# Fitting a minibinder to translation initiation factor IF-3

A surface that mixes oily side chains with charged and polar groups poses a chemical problem: a binder must cover the oily parts while offering partners to the polar groups it takes out of water. Here that surface belongs to translation initiation factor IF-3 from the Microgenomates group, and the binder is a helical protein of 71 residues. All structures and effects on binding are computed predictions, not measurements.

The target, which may be one domain of the full protein: MHHRVRKKKATQKIYYQINHRISVPTMRVVDDQGHQLGVMSKEAALKLAIEENTDLVLVAQSAQPPVAKIIDFAKFKYQQQQKESSSRKSSRSVEIKEIMFTPFIAEGDFQNRIKRATEFLEGGDKVKLNVKFVGRQITHPEFGHQVLNKAIDQLKDLSTIERVPNLVGKILSAQLQPKHH

The starting binder: SYFDTLPPEEQADYLELFIEDLLESPKFKQLLEQVKNSEDSEEFKFNLEKTISYIKKAFDEFLEMVKEVMQ

Predicted structure:
């Protein structure tokens, strides 16, 4: 006998202890990639999070020792949402995914964009790499070429160049297509 | 560093280019938003230290990029 519930299920917001709000003095710390960084004090763990420009999130308070993760909290919440949903069916059509860089992009930001480009290429999509110049940056296009060439080089095992680097207005672009196996 | 060998006018020019780029960064915008939305002084201090660490690393990387491109 199944009882039907007619009321909307209230969405409960899960509260995580983060950063200074973490109530435990000692924890096992793991990074975003799952590498264990050891057991350390809250102060030491916070210092690591600051050095990585990110957050400290208590993920297993009941563990002994409690477990915390060094990860951007917005990214962590997104990852938790994906674990709750089933896999989506992929599109059957090839799409062109655009990735935007700036001429002086920080290395961490650059690598995040490469990771996304890699995922698109592995999924069978084409990738348009763009470097956007703002203000007077266009007077030094060599920095944009350096970024774009570095990106192409890091993706060379996954792709072939469909459109070579070309500057139109203030956007330097190249287009990559995935390799077939 | 190579940057220190440049005339002051060129140093200022490159610094302006760096600042323009930093202001366009989604990560930098996110860090500033976290500072703005801090609920107490400890959270503010943490978010500020995180932002300063990012800027220092980005500036060091910028200096290295200028050296690599201009050599």
């Amino acid at each position: 006998m199944h009882h039907r519930v007619r009321k909307k299920k209230a969405t409960q917001k899960i509260y995580y202890q983060i950063n200074h709000r973490i109530s435990v003095p000692t924890m096992r710390v793991v990074d975003d990639q799952g590498h264990q960084l050891g057991v350390m004090s809250k102060e030491a763990a916070l210092k690591l999070a600051i050095e990585e420009n990110t957050d400290l999130v208590l993920v297993a308070q009941s563990a002994q020792p409690p477990v915390a993760k060094i990860i951007d909290f917005a990214k962590f919440k997104y990852q938790q949402q994906q674990k709750e949903s089933s896999s989506r069916k992929s599109s059957r059509s090839v799409e062109i995914k655009e990735i935007m860089f700036t001429p002086f992009i920080a290395e961490g930001d650059f690598q995040n964009r490469i990771k996304r480009a890699t995922e698109f290429l592995e999924g069978g999509d084409k990738v348009k790499l763009n470097v956007k110049f703002v203000g007077r940056q266009i007077t030094h296009p060599e920095f944009g070429h350096q970024v774009l060439n570095k990106a192409i080089d890091q993706l060379k095992d996954l792709s072939t160049i469909e459109r070579v680097p070309n500057l139109v207005g203030k956007i330097l672009s190249a287009q990559l297509q995935p390799k077939h196996h | 560093s190579y940057f220190d060998t440049l005339p002051p006018e060129e140093q200022a020019d490159y610094l302006e280019l760096f600042i323009e780029d930093l202001l366009e960064s989604p990560k930098f915008k996110q860090l500033l938003e976290q500072v703005k939305n801090s609920e107490d002084s400890e959270e503010f201090k943490f978010n500020l230290e995180k932002t300063i660490s990012y800027i220092k690393k980005a500036f060091d990387e910028f200096l290295e990029m200028v050296k690599e491109v201009m050599q």

Each mutant is made from the running best, initially the starting binder, and compared with it. Swaps always name binder residues.

## 1. p.Ser53Ala

Binder Ser53, in helix 3, hydrogen-bonds to target Asn53. Is the p.Ser53Ala mutant predicted to bind more tightly than the running best?

No, predicted binding is essentially unchanged, and serine stays. Alanine only grazes target Ile50 and Asn53, so the missing hydroxyl probably contributes little.

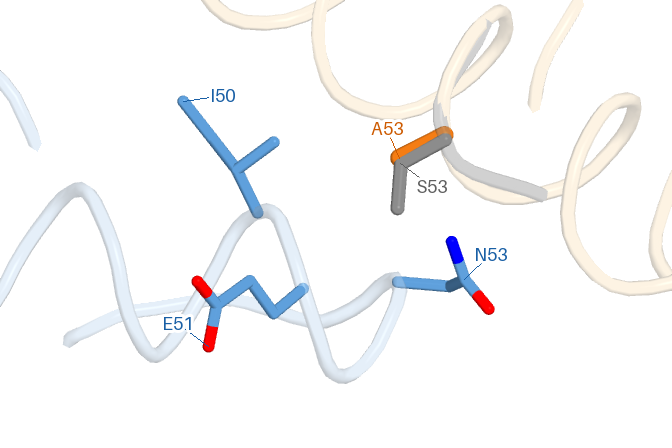
The p.Ser53Ala swap, with the old side chain in gray, the new one in orange, and target Ile50, Glu51 and Asn53 in blue. Only one of the repeated predictions is pictured each time, with dashes for its possible hydrogen bonds; the discussion ignores those that don't recur across predictions.

## 2. p.Met65Gln

Binder Met65, in helix 3, rests against target Phe104 and Phe143. What effect is p.Met65Gln expected to have on binding?

A favourable one: predicted binding improves, and this mutant becomes the running best. Glutamine keeps both aromatic contacts and adds hydrogen bonds to target Gln146 and the backbone of target Pro103. It seems to suit the rim of an oily patch, where its carbon chain can pack and its amide finds partners.

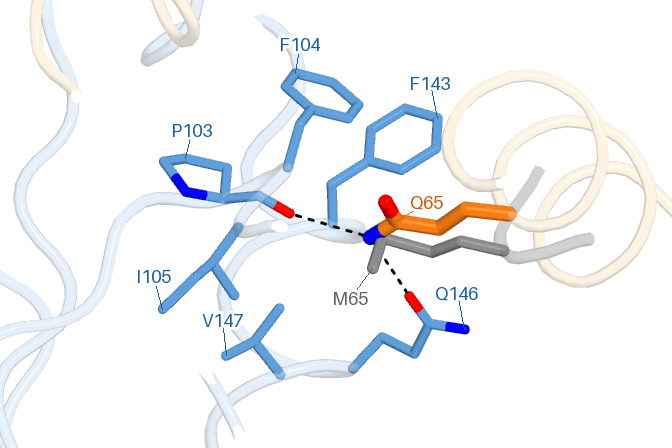
The p.Met65Gln swap among target Pro103, Phe104, Phe143 and Gln146.

## 3. p.Glu39Met and p.Glu68Lys

Binder Glu39, in a loop, brushes target Arg21, while binder Glu68, in helix 3, hydrogen-bonds to target Gln146. With p.Glu39Met and p.Glu68Lys, does the modelled binder hold on more tightly?

Seemingly not; its predicted grip loosens greatly, and both swaps are dropped. No reliable bound arrangement emerges. Removing two acids and adding a base may upset the charge match, but the swaps cannot be judged separately.

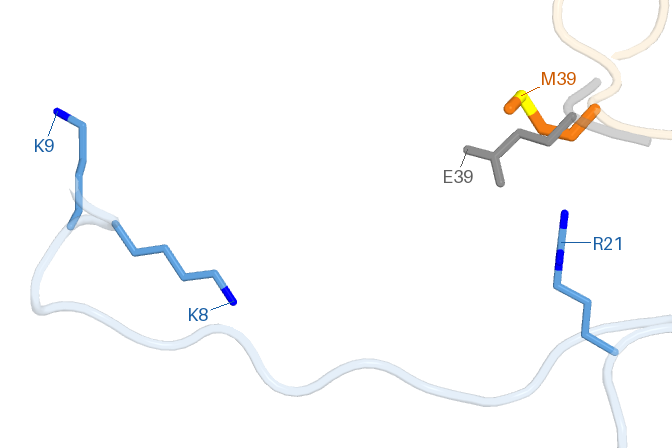
The p.Glu39Met swap with target Lys8, Lys9 and Arg21.

## 4. p.Leu31Val and p.Glu43Tyr

Binder Leu31, in helix 2, just reaches target Asn53, and binder Glu43, in helix 3, lies against target His20. How do p.Leu31Val and p.Glu43Tyr affect the bound state?

It is predicted to be strongly destabilised, so neither is kept. The binder's placement becomes uncertain. Valine may support its helix less well than leucine, or the tyrosine ring may be hard to accommodate.

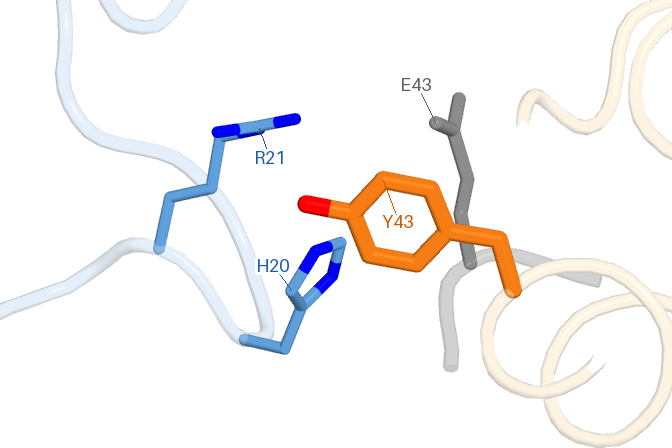
The p.Glu43Tyr swap near target His20 and Arg21, with the mutant laid onto the earlier design's pose.

## 5. p.Tyr14Met

Binder Tyr14, in helix 1, leans on target Phe143. Which way does predicted affinity move with p.Tyr14Met?

Sharply upward in the prediction, making this the running best. Methionine touches both target Phe104 and Phe143, and binder Met70 now meets that same Phe143. A flexible, nonpolar chain probably settles around these rings better than a rigid phenol.

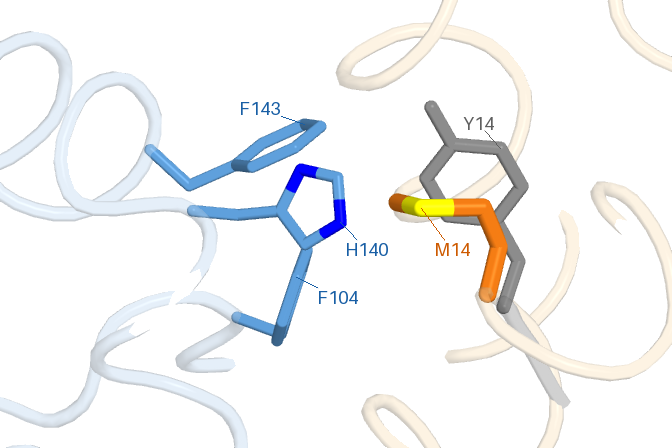
The p.Tyr14Met swap beside target Phe104, His140 and Phe143.

## 6. p.Asp13Glu and p.Glu61Asp

Binder Asp13, in helix 1, forms a salt bridge with target Arg136. Binder Glu61, in helix 3, touches target Glu107 and hydrogen-bonds to its backbone. Is the binder improved by p.Asp13Glu and p.Glu61Asp?

It appears so: computed binding improves, and both join the running best. Glu13 trades the salt bridge for packing and a hydrogen bond with target His140, while Asp61 keeps its predecessor's contacts. Binder Met14 also exchanges target Phe104 for His140. Both charges are conserved, so reach may be what matters, though neither swap can take the credit alone.

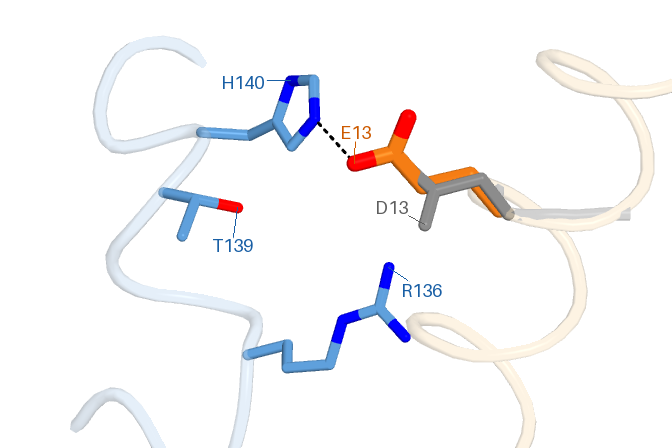
The p.Asp13Glu swap with target Arg136, Thr139 and His140.

## 7. p.Asp40Tyr

Binder Asp40, in a loop, hydrogen-bonds to target His20. Is the p.Asp40Tyr mutant expected to bind more tightly than the running best?

No; predicted binding is much weaker, and aspartate stays. Tyrosine finds no lasting contact, and binder Lys27, Gln30 and Glu42 lose interactions with target Asn53, Asp72 and His20, respectively. The small acid may help seat this whole stretch of the binder.

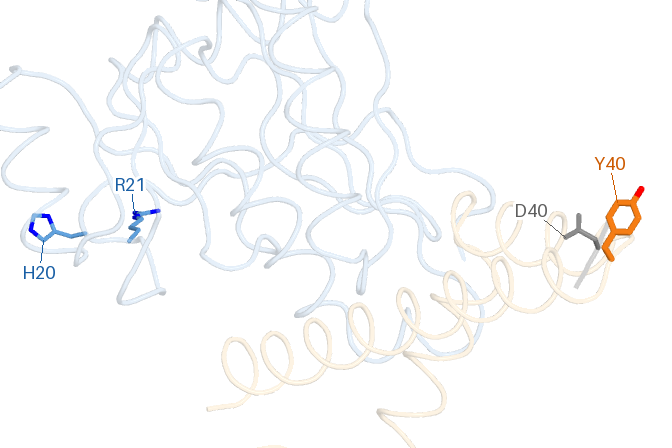
The p.Asp40Tyr swap near target His20 and Arg21.

## 8. p.Asp21Trp and p.Glu24Gln

In helix 1, binder Asp21 hydrogen-bonds to target Thr102, Gln137 and the Phe104 backbone, while binder Glu24 touches target Val134. What is the computed effect of p.Asp21Trp with p.Glu24Gln?

Very unfavourable: predicted binding suffers badly, and the pair is discarded. The complex cannot be modelled with confidence. Bulky tryptophan is unlikely to reproduce aspartate's hydrogen bonds, although the glutamine may also contribute.

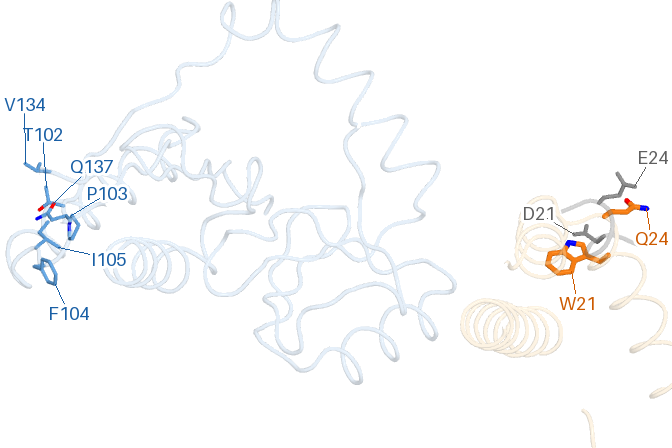
The p.Asp21Trp and p.Glu24Gln swaps with target Thr102, Phe104, Val134 and Gln137.

## 9. p.Val69Ala

Binder Val69, in helix 3, nestles against target Glu142, Phe143 and Gln146. Does the p.Val69Ala mutant hold on more tightly in the prediction?

Seemingly not; its modelled grip is far looser, so valine remains. There is no dependable structure to inspect, but removing two methyl groups plausibly leaves a gap beside target Phe143.

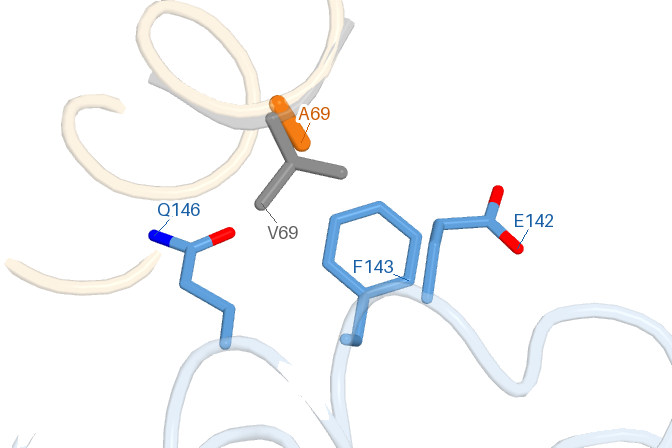
The p.Val69Ala swap with target Glu142, Phe143 and Gln146.

## 10. p.Glu43Pro

In the running best, binder Glu43 touches target His20 and forms a salt bridge with target Arg21. What does p.Glu43Pro do to the bound state?

It is predicted to be about as stable as before, and glutamate stays. Proline makes no persistent target contact, suggesting that the old interactions are dispensable. The position lies near the start of helix 3, where proline is generally easier to tolerate than in mid-helix.

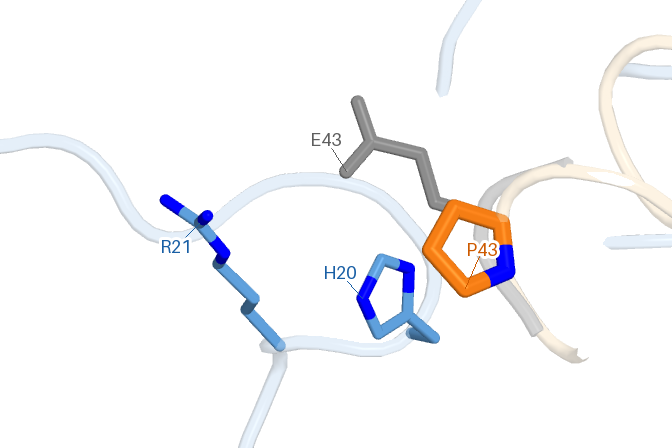
The p.Glu43Pro swap near target His20 and Arg21.

## 11. p.Leu17Val and p.Met70Ile

Binder Leu17, in helix 1, sits among target Phe104, Arg136, Gln137 and His140. Binder Met70, in helix 3, touches target Phe143. Where does computed affinity go with p.Leu17Val and p.Met70Ile?

Steeply downward in the prediction, and neither swap is retained. The bound position is unresolved. Both new side chains branch close to the backbone and have less reach, so either could spoil the packing.

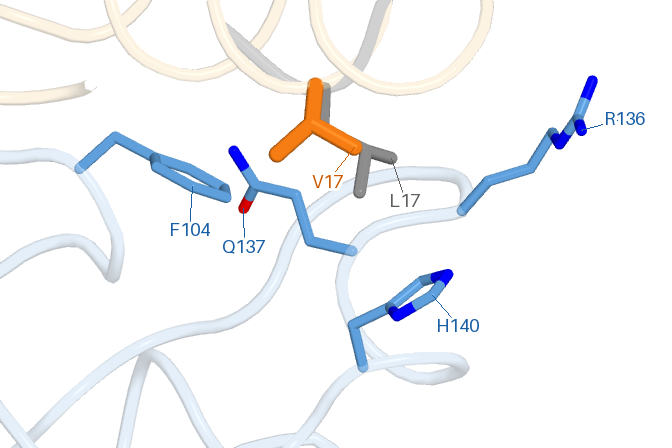
The p.Leu17Val swap among target Phe104, Arg136, Gln137 and His140, with the mutant laid onto the earlier design's pose.

## 12. p.Glu20His

Binder Glu20, in helix 1, hydrogen-bonds to the backbone of target Arg136. Does p.Glu20His improve the binder?

It appears not; predicted binding worsens greatly, and glutamate is kept. No trustworthy pose is found. Histidine may lack the reach and charge needed to engage this target loop.

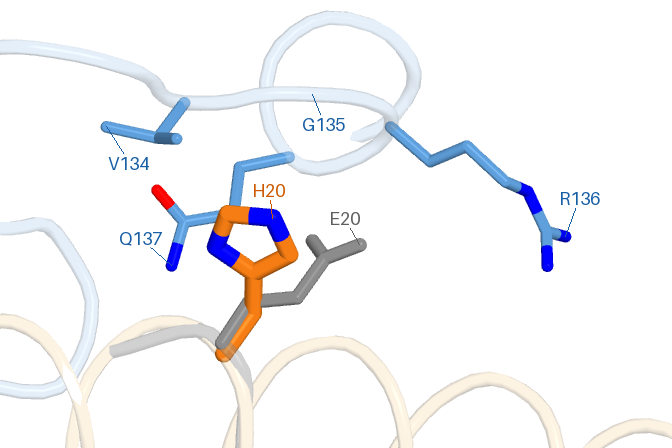
The p.Glu20His swap beside target Val134, Gly135, Arg136 and Gln137.

## 13. p.Lys50Tyr and p.Ser53Tyr

In helix 3, binder Lys50 lies along target Ile50, Asn53 and Thr54 and forms a salt bridge with target Asp55. Binder Ser53 hydrogen-bonds to target Asn53 and the Ile50 backbone. Are p.Lys50Tyr and p.Ser53Tyr predicted to tighten binding?

No; modelled binding is far weaker, and both are set aside. The binder cannot be placed reliably. The lost charge pair or crowding by two rings could be responsible.

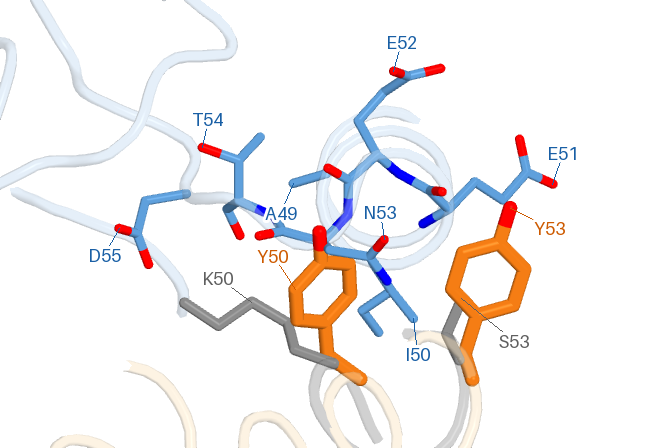
The p.Lys50Tyr and p.Ser53Tyr swaps near target Ile50, Asn53, Thr54 and Asp55, with the mutant laid onto the earlier design's pose.

## 14. p.Glu24Arg and p.Gln30His

Binder Glu24 rests on target Val134, and binder Gln30, in helix 2, hydrogen-bonds to target Asp72. What effect do p.Glu24Arg and p.Gln30His have on modelled binding?

An unfavourable one: predicted binding suffers, and the running best stands. Yet arginine keeps the old contact, touches target Thr102, and hydrogen-bonds to target Gln137 and the Lys132 backbone. Histidine preserves the bond to target Asp72. These contacts do not explain the decline.

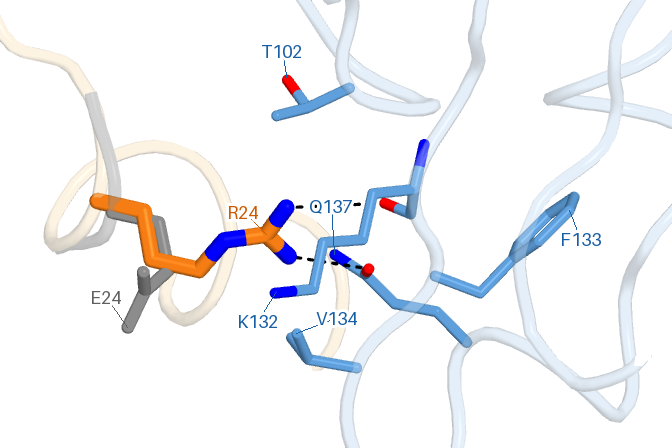
The p.Glu24Arg swap with target Thr102, Lys132, Val134 and Gln137.

## 15. p.Leu31Met

Binder Leu31 makes only glancing contact with target Asn53. Is the p.Leu31Met mutant expected to hold on more tightly?

Seemingly not; its predicted grip loosens, and leucine stays. Methionine's contact is just as faint. Binder Lys27 gains a salt bridge with target Asp72, while binder Lys57 loses its hydrogen bond to target Asn53. The cause is unclear, but may involve packing within the binder.

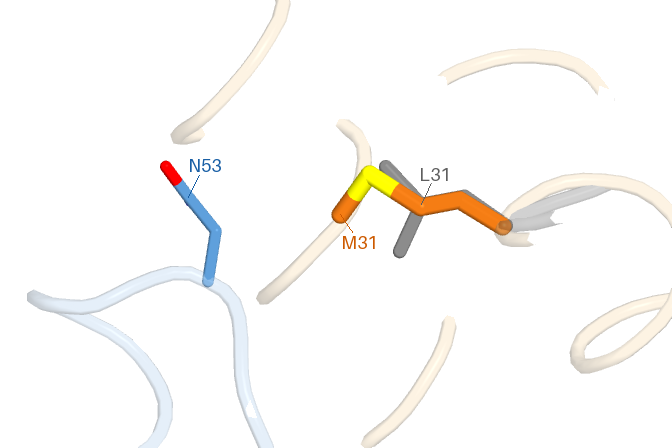
The p.Leu31Met swap near target Asn53.

## 16. p.Glu16Arg

Binder Glu16, in helix 1, forms a salt bridge with target Arg136. How does the bound state respond to p.Glu16Arg?

Its computed stability is essentially unaltered, and the swap is not adopted. Two positive charges now sit close together, and binder Glu13 loses its contacts with target His140. The contacts alone do not account for this tolerance; water may screen the charges.

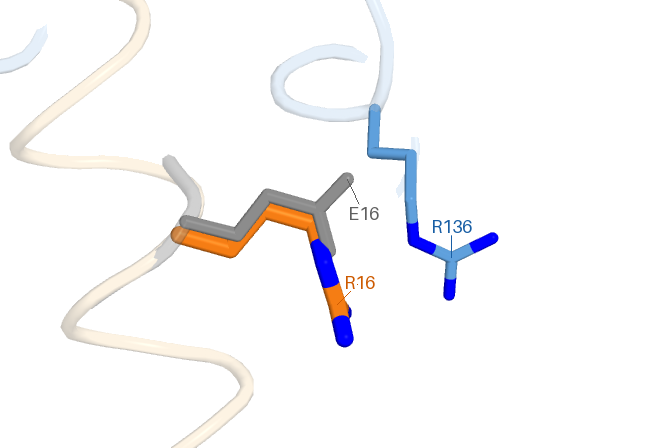
The p.Glu16Arg swap beside target Arg136.

## 17. p.Val69Phe

Binder Val69 fits against target Glu142, Phe143 and Gln146. In which direction does p.Val69Phe move expected affinity?

Far downward in the prediction, so valine stays. No convincing bound arrangement appears. Since alanine also fares badly, size probably matters here, with alanine underfilling the space and phenylalanine overfilling it.

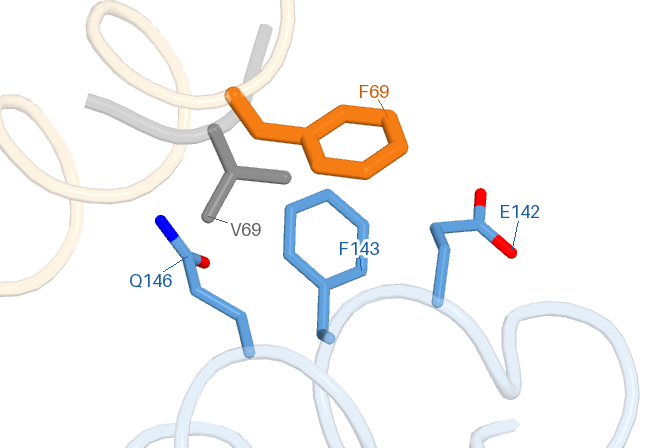
The p.Val69Phe swap with target Glu142, Phe143 and Gln146.

## 18. p.Ser53Val

Binder Ser53 hydrogen-bonds to target Asn53 and the backbone of target Ile50. Is the binder improved by p.Ser53Val?

It appears not; predicted binding hardly changes, and serine remains. Valine instead presses against target Ile50, while binder Lys57 trades its bond to target Asn53 for a salt bridge with target Glu51. As with alanine, a small side chain without the hydroxyl seems sufficient.

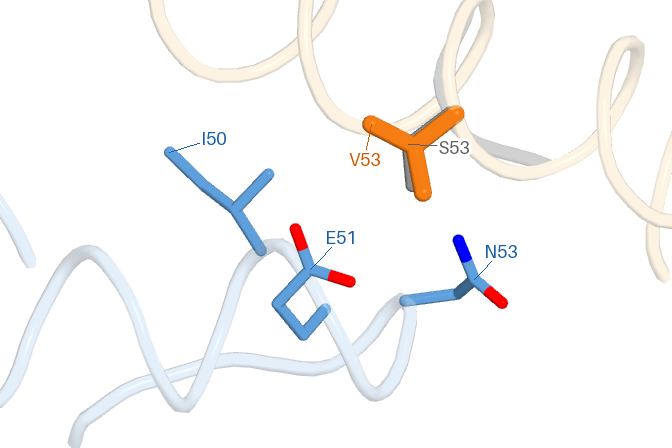
The p.Ser53Val swap with target Ile50, Glu51 and Asn53.

## What this target asks of a binder

The overall best is mutant 6, which carries p.Asp13Glu, p.Tyr14Met, p.Glu61Asp and p.Met65Gln. It is predicted to bind far better than the starting design, with a confidently modelled interface.

Its sequence: SYFDTLPPEEQAEMLELFIEDLLESPKFKQLLEQVKNSEDSEEFKFNLEKTISYIKKAFDDFLEQVKEVMQ

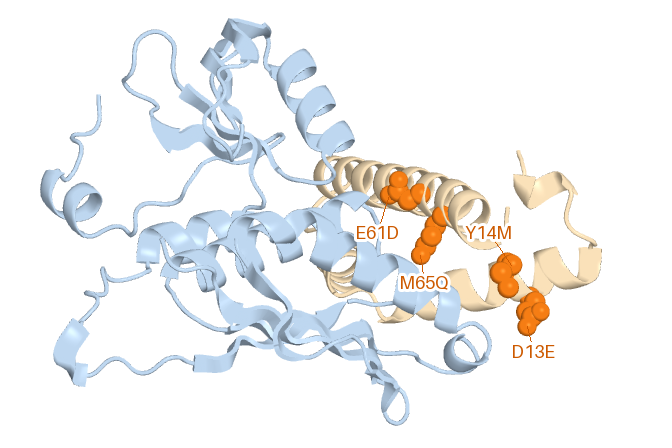
The whole final complex, with the target in pale blue, the binder in pale orange, and side chains that differ from the start as orange spheres.

Around target Phe104 and Phe143, the predictions favor carefully sized side chains: flexible methionine at binder position 14, valine at 69, and glutamine at 65 to combine packing with hydrogen bonds. Binder Leu17 and Met70 also appear worth keeping, though they are tested only together.

On the polar surface, the predictions favor binder Glu20 against the backbone of target Arg136, binder Asp40 beside target His20, and binder Glu13 and Asp61 as a pair. The hydrogen bonds of binder Asp21 and the salt bridge of binder Lys50 look valuable too, on the weaker evidence of double swaps.

The predictions argue against rings at binder positions 20, 40 and 69, alanine at 69, and methionine at 31. Binder positions 16, 43 and 53 tolerate the single swaps tried without improving, so a modelled salt bridge or hydrogen bond does not by itself show that a residue is needed.